The antibody Fv in this study covered a face of a bacterial cold shock domain-containing protein, where strands present an aromatic patch of three phenylalanines and a histidine. Around the patch lie two arginines, loops bearing charged and polar side chains, and a short helical stretch.

Target sequence: MASTNGTVKRLVSDKGFGFVAAADGNEYFFHQSSCAVPFDQLREGDSVTFETGQGPKGPRAENVRKSGS

Starting design: VH: QVQLQESGPGLVKPSETLSLTCTVSGGSINVIVIIWGWIRQPPGKGLEWIGSIFNDGILLYNPSLKSRVTISVDTSKNQFSLKMNSMTAADTAVYYCARDDYTEDSLSPKGDLDYDEYWGQGTLVTVSS VL: QSALTQPPSVSGAPGQRVAISCTGSSANIGNGNYFHWYQQLPRTAPKLLIYGNSNRASGVPDRFSGSQSGTSASLVITGLQPEDEADYFCQSYKLSAETYVFGTGTKVTVL

Predicted structure:
């Protein structure tokens, strides 16, 4: 499964969800249940990698994790 | 403008299943995240969260109730539902439905989300033989 | 597991300051937890006052403020008004458990 790079654009931490902006020009929704790292370790602006998926309201990110480097 | 209304039986016999529906009217076309929820309040007591569902299908349940609760949504009818099995007198409560709407604030430089929360009036469910 | 602990009641005269505490067990409260506050007037549905620890909901006067420190949260009402007489509930969202827990509730009486 191909990984995609992106940046955490928005976090709604009191409801456990957020969005990542990817280099492909898309914005991907994610819920904390799709994070490979604890959600409370994420900050807006963090570099992440994830797999793309499709949700009822459009693109979603799965297996969200901080980028190495 | 969003209005929520609970509907269902006001009286349930012990051991039977409660079935409630929340009908949503009104709303904004720019809502990008919706969370539907059920909360209850025994008469004269505090609030208890039952569970919530996101518009992408993520389900969260109160662990103490999870074994007997099912929440579902029918977006084509603007309705969401609660089923709770094995009712007892301890389940007598006012049951509320609620909806959280997140909309994109196009005027924000960061693209922040605006948040609104709506509650139904509540419906009393009495468990009695 | 259990509800968040609040004092059963607090009271104050008009114009005074009251504070309502909200405390969870260490197992239920930790890093990344967020607190919400609700006002419930008699025989009505709860109404959101504060979300995400300190953000006022739309239309909530600035005399209501919320804060969080460690495993506790506080709602402060300054300039207490007669219409503030109501029940107040905290609610936490625990990120690691993906659960919401309400507090036991506090009745505010305006003397």
């Amino acid at each position: 499964m191909a990984s995609t790079n992106g940046t955490v654009k928005r976090l709604v931490s009191d409801k456990g969800f957020g969005f990542v902006a990817a280099a492909d020009g898309n914005e991907y929704f994610f819920h904390q249940s799709s994070c490979a790292v604890p959600f409370d370790q994420l900050r807006e602006g963090d570099s992440v990698t994830f797999e793309t998926g499709q949700g009822p309201k459009g693109p979603r990110a799965e297996n969200v994790r901080k980028s190495g480097s | 403008q969003v209005q929520l209304q609970e509907s269902g039986p006001g009286l349930v016999k012990p051991s039977e299943t409660l079935s409630l529906t929340c009908t949503v009217s009104g709303g904004s076309i720019n809502v990008i995240v919706i969370i539907w929820g059920w909360i209850r309040q025994p008469p004269g007591k505090g609030l208890e969260w039952i569970g919530s569902i996101f518009n992408d299908g993520i389900l969260l349940y109160n662990p103490s109730l999870k074994s007997r609760v099912t929440i579902s949504v029918d977006t084509s009818k603007n309705q969401f539902s609660l089923k709770m099995n094995s009712m007892t007198a301890a389940d007598t409560a006012v049951y509320y439905c609620a909806r959280d709407d997140y909309t994109e604030d196009s005027l924000s430089p960061k693209g922040d989300l605006d948040y609104d929360e709506y509650w139904g009036q509540g419906t009393l469910v009495t468990v009695s033989s | 597991q259990s509800a968040l602990t609040q004092p059963p009641s607090v009271s104050g005269a008009p114009g005074q300051r009251v504070a309502i505490s909200c405390t969870g067990s260490s197992a239920n409260i930790g890093n990344g937890n967020y607190f919400h506050w609700y006002q419930q007037l008699p025989r009505t549905a709860p109404k959101l006052l504060i979300y995400g620890n300190s953000n006022r909901a739309s239309g909530v006067p600035d005399r209501f403020s919320g804060s969080q420190s460690g495993t506790s949260a506080s709602l402060v009402i300054t300039g207490l008004q007669p219409e503030d007489e109501a029940d107040y509930f905290c609610q936490s969202y625990k990120l690691s458990a993906e659960t919401y827990v309400f507090g036991t509730g506090t009745k505010v009486t305006v003397l």

All structures and binding outcomes here were computed, and none was measured. HC and LC mark the antibody's heavy and light chains, each numbered sequentially, and unprefixed residues belong to the target.

At the start, HC V33, HC F54 and HC I58 together covered the aromatic patch of F17, F19, F29 and H31. Salt bridges joined HC D56 to R60, HC D100 to K15 and HC E104 to R10. The light chain lay against S13 through G16, Q32, F39 and D40. Each step mutated the parent, meaning the best design up to that point.

## Step 1: CDR-H2 and CDR-L3

HC N55->Y + HC D56->F + LC E98->H was predicted to be harmful. The antibody adopted a different pose. HC Y55 lay on F19 and F29 instead of K57, while HC F56 gave up the R60 salt bridge and met R10, V12, F17 and F19. LC H98 left Q32 to hydrogen-bond with N26. The new rings may have found aromatic partners at the expense of the original fit.

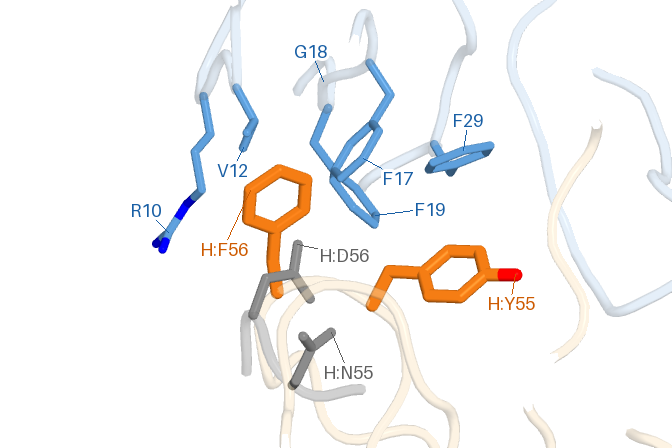
HC D56->F + HC N55->Y near target R10, F17, F19 and F29, with the old binder laid onto the new pose (old side chains gray, new ones orange, target residues blue). In every panel, a dashed line is a polar contact in that particular model; the description keeps to bonds found in a majority of the models.

## Step 2: Tyrosine at LC 95

With LC L95->Y, predicted affinity fell sharply. The leucine had rested against F39 and D40, its backbone hydrogen-bonded to Q32. The variant could not be placed reliably, so its contacts offer no explanation.

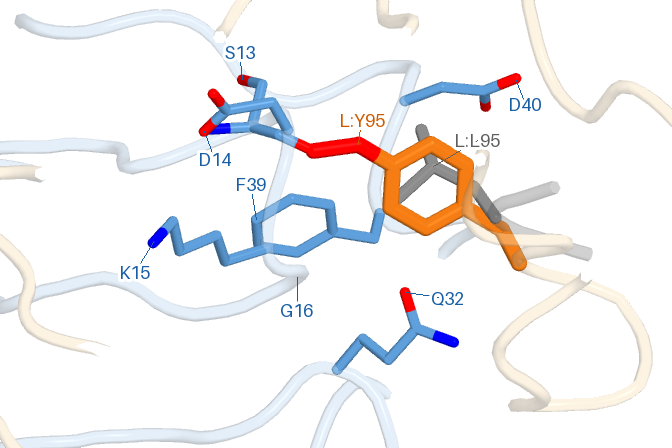
LC L95->Y beside target Q32, F39 and D40.

## Step 3: A longer acid

HC D56->E was predicted to be helpful, and this design became the parent. Glutamate keeps the negative charge and adds one methylene. It still lay against F29, but the R60 salt bridge was absent. The longer chain may sit more comfortably there, though the contacts do not explain the gain.

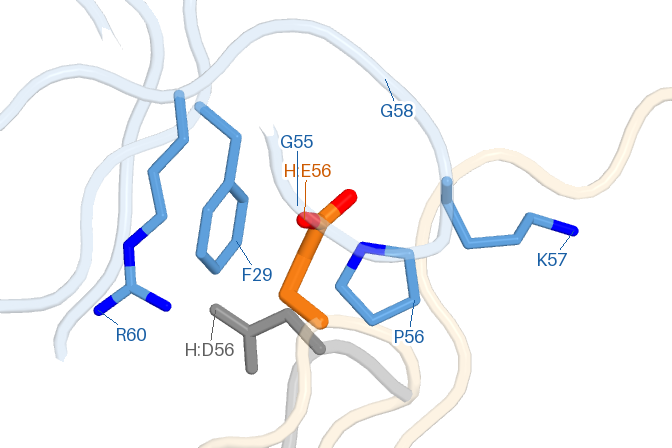
HC D56->E near target F29, K57 and R60.

## Step 4: LC 95 in the new parent

LC L95->Y, now alongside HC E56, had a strongly negative predicted effect. Leucine had touched Q32, F39 and D40, whereas the tyrosine variant again lacked a trustworthy pose. The parent was kept.

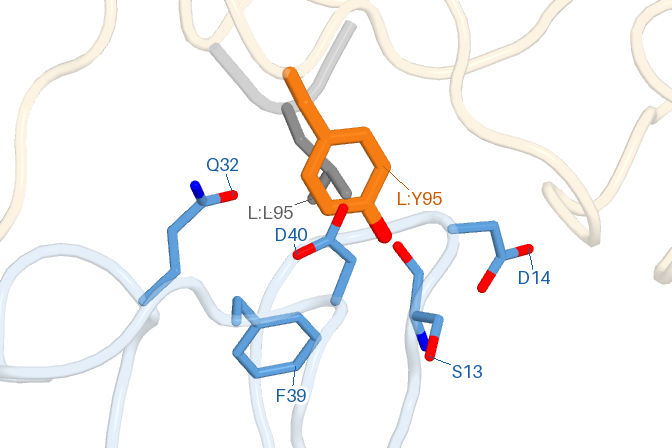
LC L95->Y laid onto the earlier design's pose, near target S13, Q32, F39 and D40.

## Step 5: CDR-H1 and CDR-L3

With HC I32->L + LC L95->Y + LC E98->M, the modelled interaction got stronger, and all three were carried forward. HC L32 stayed on F19, and LC Y95 retained F39, D40 and the backbone hydrogen bond to Q32. LC M98 lay across Q32 and S33, where glutamate had reached only Q32. HC E56 also gained contact with K57.

Tyrosine's effect thus depended on context. Removing the nearby charge at LC 98 may have helped accommodate it, but no single mutation can take the credit.

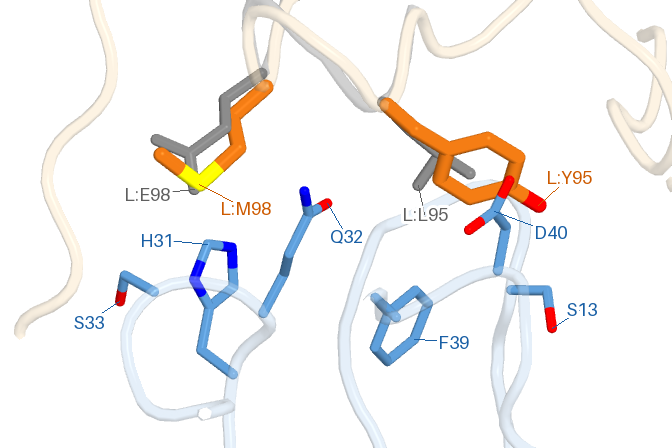
LC L95->Y + LC E98->M with target Q32, S33, F39 and D40.

## Step 6: CDR-H2 and CDR-H3

HC E56->D + HC L113->I + HC Y115->I was predicted to be very harmful. Aspartate restored the R60 salt bridge in place of a backbone hydrogen bond, and traded K57 for P56. HC I113 kept R10 and added F19, while HC I115 lost tyrosine's glancing contact with K15. The cause is unclear, but as in step 3, the design with the R60 salt bridge fared worse.

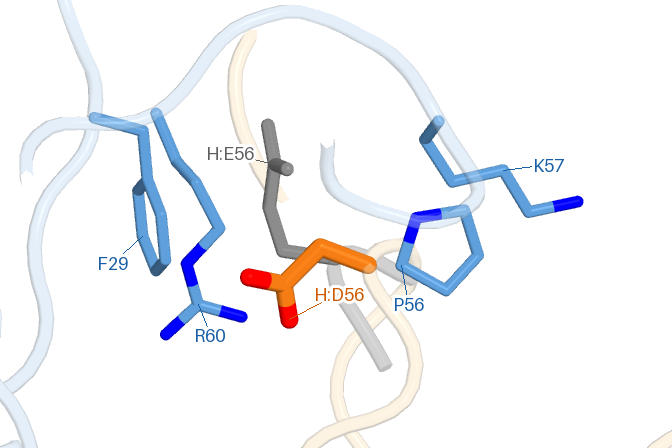
HC E56->D among target F29, P56, K57 and R60.

## Step 7: Glutamine at LC 36

LC H36->Q made predicted affinity fall steeply. Histidine had pressed against D14 and hydrogen-bonded to it, and no dependable pose emerged with glutamine. An amide can also donate hydrogen bonds, so the ring's shape and rigidity may matter here.

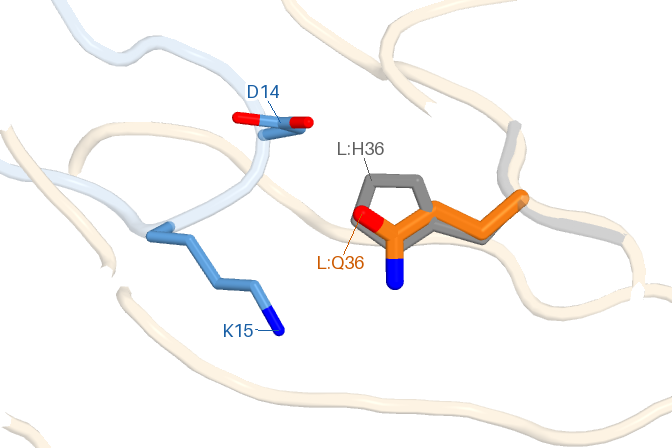
LC H36->Q laid onto the earlier design's pose, beside target D14 and K15.

## Step 8: Serine at HC 111

HC G111->S was predicted to be harmless, with no clear gain, so the parent stayed. Glycine had only grazed R10, and serine merely brushed K9, R10 and E44. This peripheral position apparently had room for a small side chain.

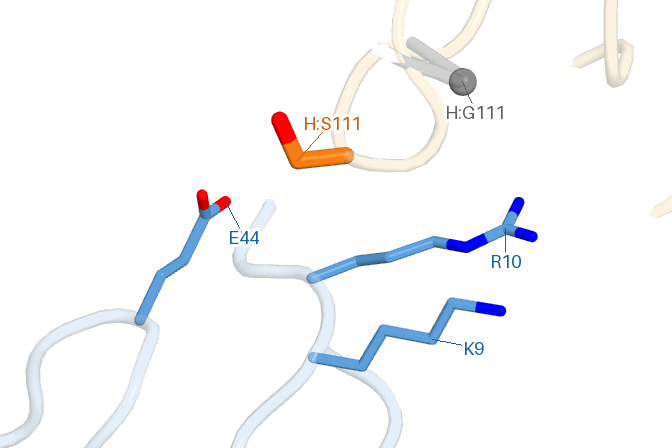
HC G111->S near target K9, R10 and E44, with the old binder laid onto the new pose.

## Step 9: Three loops

For HC G111->S + LC N31->A + LC Y100->F, predicted affinity rose, and the variant became the parent. Neither HC S111 nor LC A31 held a lasting target contact, although LC N31 had brushed D40. LC F100 lay against K15 as tyrosine had, and HC Y115 now settled against that lysine too.

Aromatic rings suit lysine's long hydrocarbon stem, and removing a hydroxyl may have let them fit more closely. Since serine alone was neutral, the light-chain mutations probably contributed, but their effects were not separated.

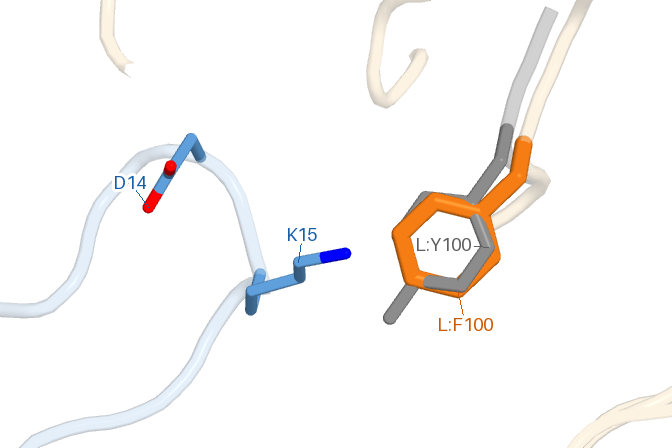
LC Y100->F next to target D14 and K15.

## Step 10: CDR-H3 and CDR-L3

HC E104->L + HC D112->P + LC Y95->S made the modelled interaction much weaker. Leucine could not keep the salt bridge to R10. LC S95 preserved the backbone bond to Q32, but lost tyrosine's contacts with F39 and D40 and the hydrogen bond it made to the S13 backbone in the parent. HC 112 had no stable contact before or after, though proline could have reshaped its loop. The pose shifted, and the heavy chain lost contacts with F29 and K57.

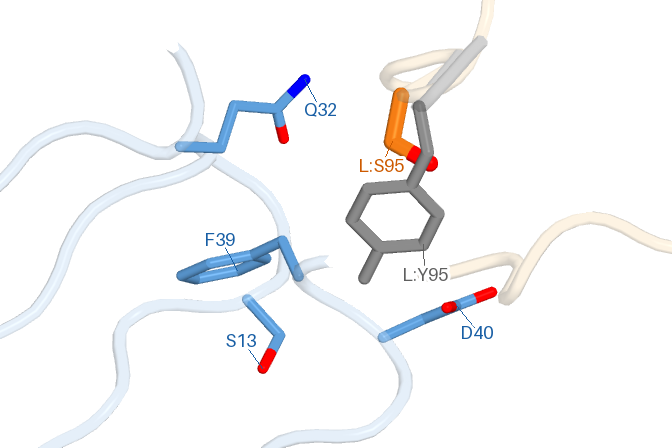
LC Y95->S with target S13, Q32, F39 and D40.

## Step 11: Near R10 and D14

The predicted effect of HC L113->M + LC H36->K + LC G52->N was strongly negative. Methionine lost leucine's hold on R10. Where histidine had rested on D14, LC K36 put a positive charge near K15, probably repelling it. LC N52, like glycine, only skimmed D14. HC Y102 gained F19, but other heavy-chain contacts with F29 and K57 disappeared.

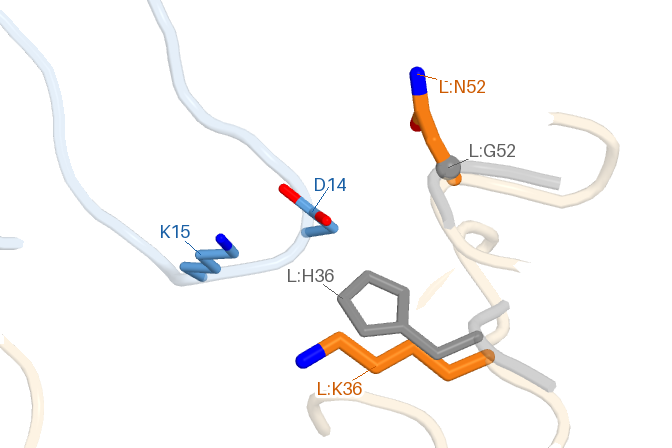
LC H36->K + LC G52->N beside target D14 and K15.

## Step 12: Two leucines and a tyrosine

HC L32->N + HC L113->V + LC Y93->E was predicted to be highly harmful, and the complex could not be modelled with confidence. In the parent, HC L32 touched F19 and HC L113 touched R10, while LC Y93 spanned D14, K15 and G16 and hydrogen-bonded to Q32. Replacing that ring with an acid near D14 is one plausible cause, and putting a polar group against F19 is another.

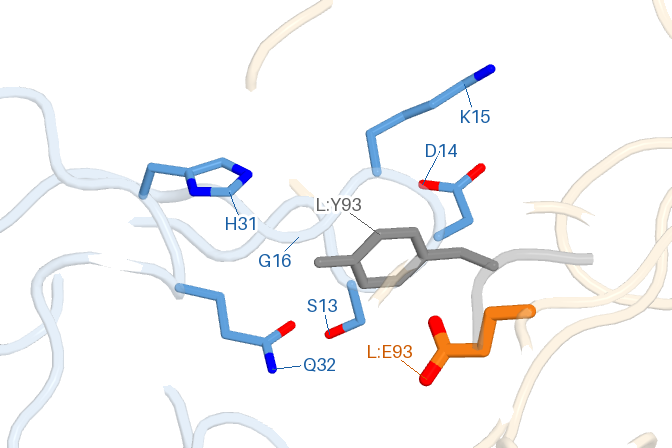
LC Y93->E laid onto the earlier design's pose, near target D14, K15, G16 and Q32.

## Step 13: An amide, an acid and an indole

With HC N55->Q + LC H36->D + LC Y95->W, predicted affinity fell a long way. HC Q55 met K57 more fully than asparagine had, but LC D36 set a negative charge beside D14, a likely repulsion. LC W95 touched S13 and D40 and kept the Q32 backbone bond, yet lost F39 and the S13 hydrogen bond. Elsewhere, HC L32 let go of F19 and K57, and HC Y115 of K15.

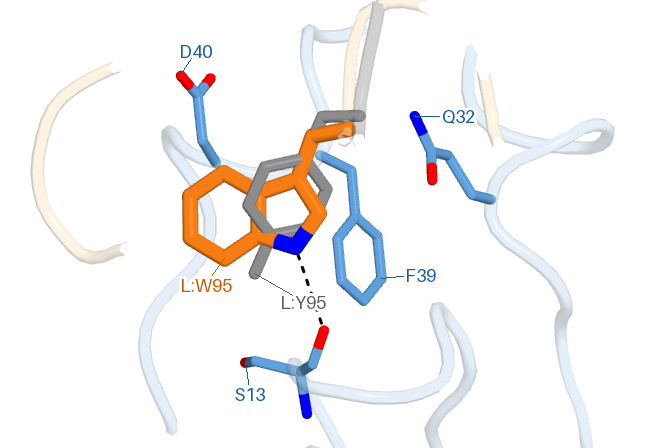
LC Y95->W among target S13, Q32, F39 and D40.

## Step 14: Hydrophobic replacements

HC E56->W + LC Y93->L + LC M98->L left the modelled interaction far weaker. Tryptophan covered F29, K57 and G58 but lacked the backbone hydrogen bond to R60. LC L93 reduced tyrosine's broad contact to a faint touch on D14, and LC L98 lost S33 and scarcely reached Q32. Leucine may be too short for either site. HC V33 and HC F54 also came away from F29, and HC L32 lost its bond to K57.

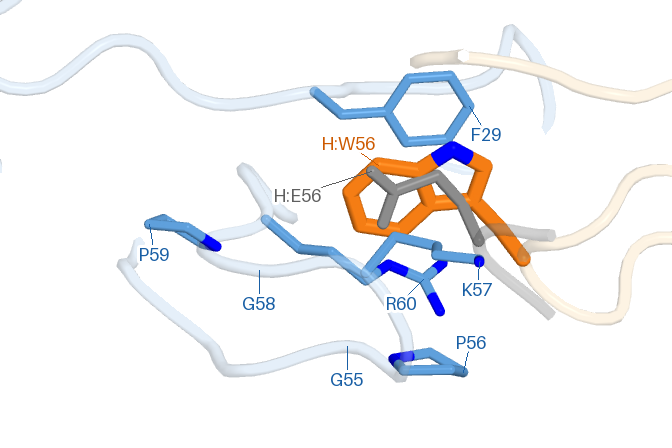
HC E56->W near target F29, K57, G58 and R60.

## Step 15: HC 106, LC 95 and LC 98

HC S106->K + LC Y95->L + LC M98->E had a negative predicted effect. HC 106 made no lasting contact as either residue. LC L95 kept Q32, F39 and D40 but had no hydroxyl to offer the S13 backbone, and LC E98 lost S33. HC L32 lost its bond to K57, and HC I58 left F29. This fits a preference for the tyrosine and methionine pair, although an effect of the added lysine cannot be excluded.

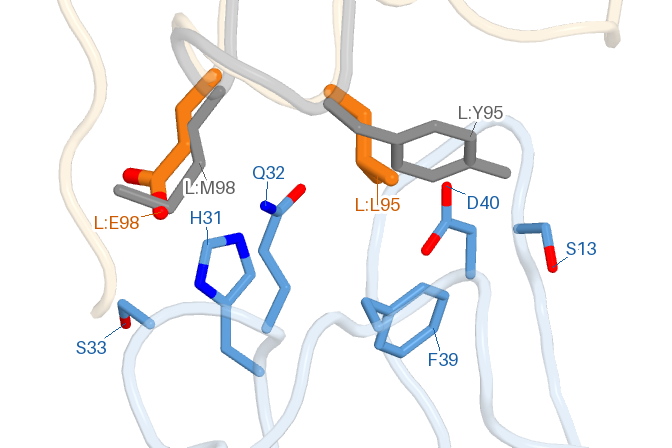
LC Y95->L + LC M98->E with target S13, Q32, S33, F39 and D40.

## The resulting design

The best design was that of step 9, whose predicted affinity was far above that of the start and whose interface was modelled with confidence. It carried HC I32->L + HC D56->E + HC G111->S + LC N31->A + LC L95->Y + LC E98->M + LC Y100->F.

Final design: VH: QVQLQESGPGLVKPSETLSLTCTVSGGSINVLVIIWGWIRQPPGKGLEWIGSIFNEGILLYNPSLKSRVTISVDTSKNQFSLKMNSMTAADTAVYYCARDDYTEDSLSPKSDLDYDEYWGQGTLVTVSS VL: QSALTQPPSVSGAPGQRVAISCTGSSANIGAGNYFHWYQQLPRTAPKLLIYGNSNRASGVPDRFSGSQSGTSASLVITGLQPEDEADYFCQSYKYSAMTFVFGTGTKVTVL

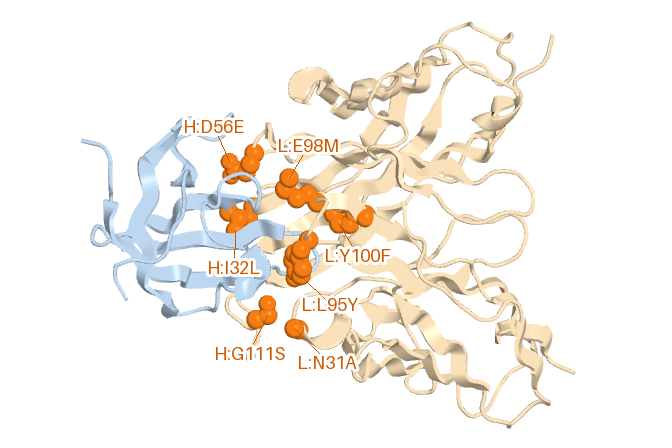
The whole final complex, with the target pale blue, the binder pale orange and side chains that differ from the start as orange spheres.

## What the target wants

The predictions favored a design with hydrophobic cover over the aromatic patch, supplied by HC L32, HC V33, HC F54, HC I58, HC L60 and HC Y102, though most of these were never varied. At the patch's edge, they preferred glutamate to aspartate at HC 56. Two basic target residues each had an acid and nonpolar support: R10 had HC E104 and HC L113, while K15 had HC D100, HC I35 and rings including HC Y102, HC Y115 and LC F100.

On the light chain, the predictions favored histidine at LC 36 against D14 and tyrosine at LC 93 between that target loop and Q32. Tyrosine at LC 95, reaching S13, F39 and D40, was favored only in company with LC M98 and HC L32.

The clearest things to avoid were introducing LC Y95 alone and replacing LC H36 with glutamine. Combined mutations also argued, less directly, against either charge at LC 36, where D14 and K15 lie side by side, against giving up the rings at LC 93 or LC 95, against bulky aromatics at HC 56, and against removing the acid that pairs with R10.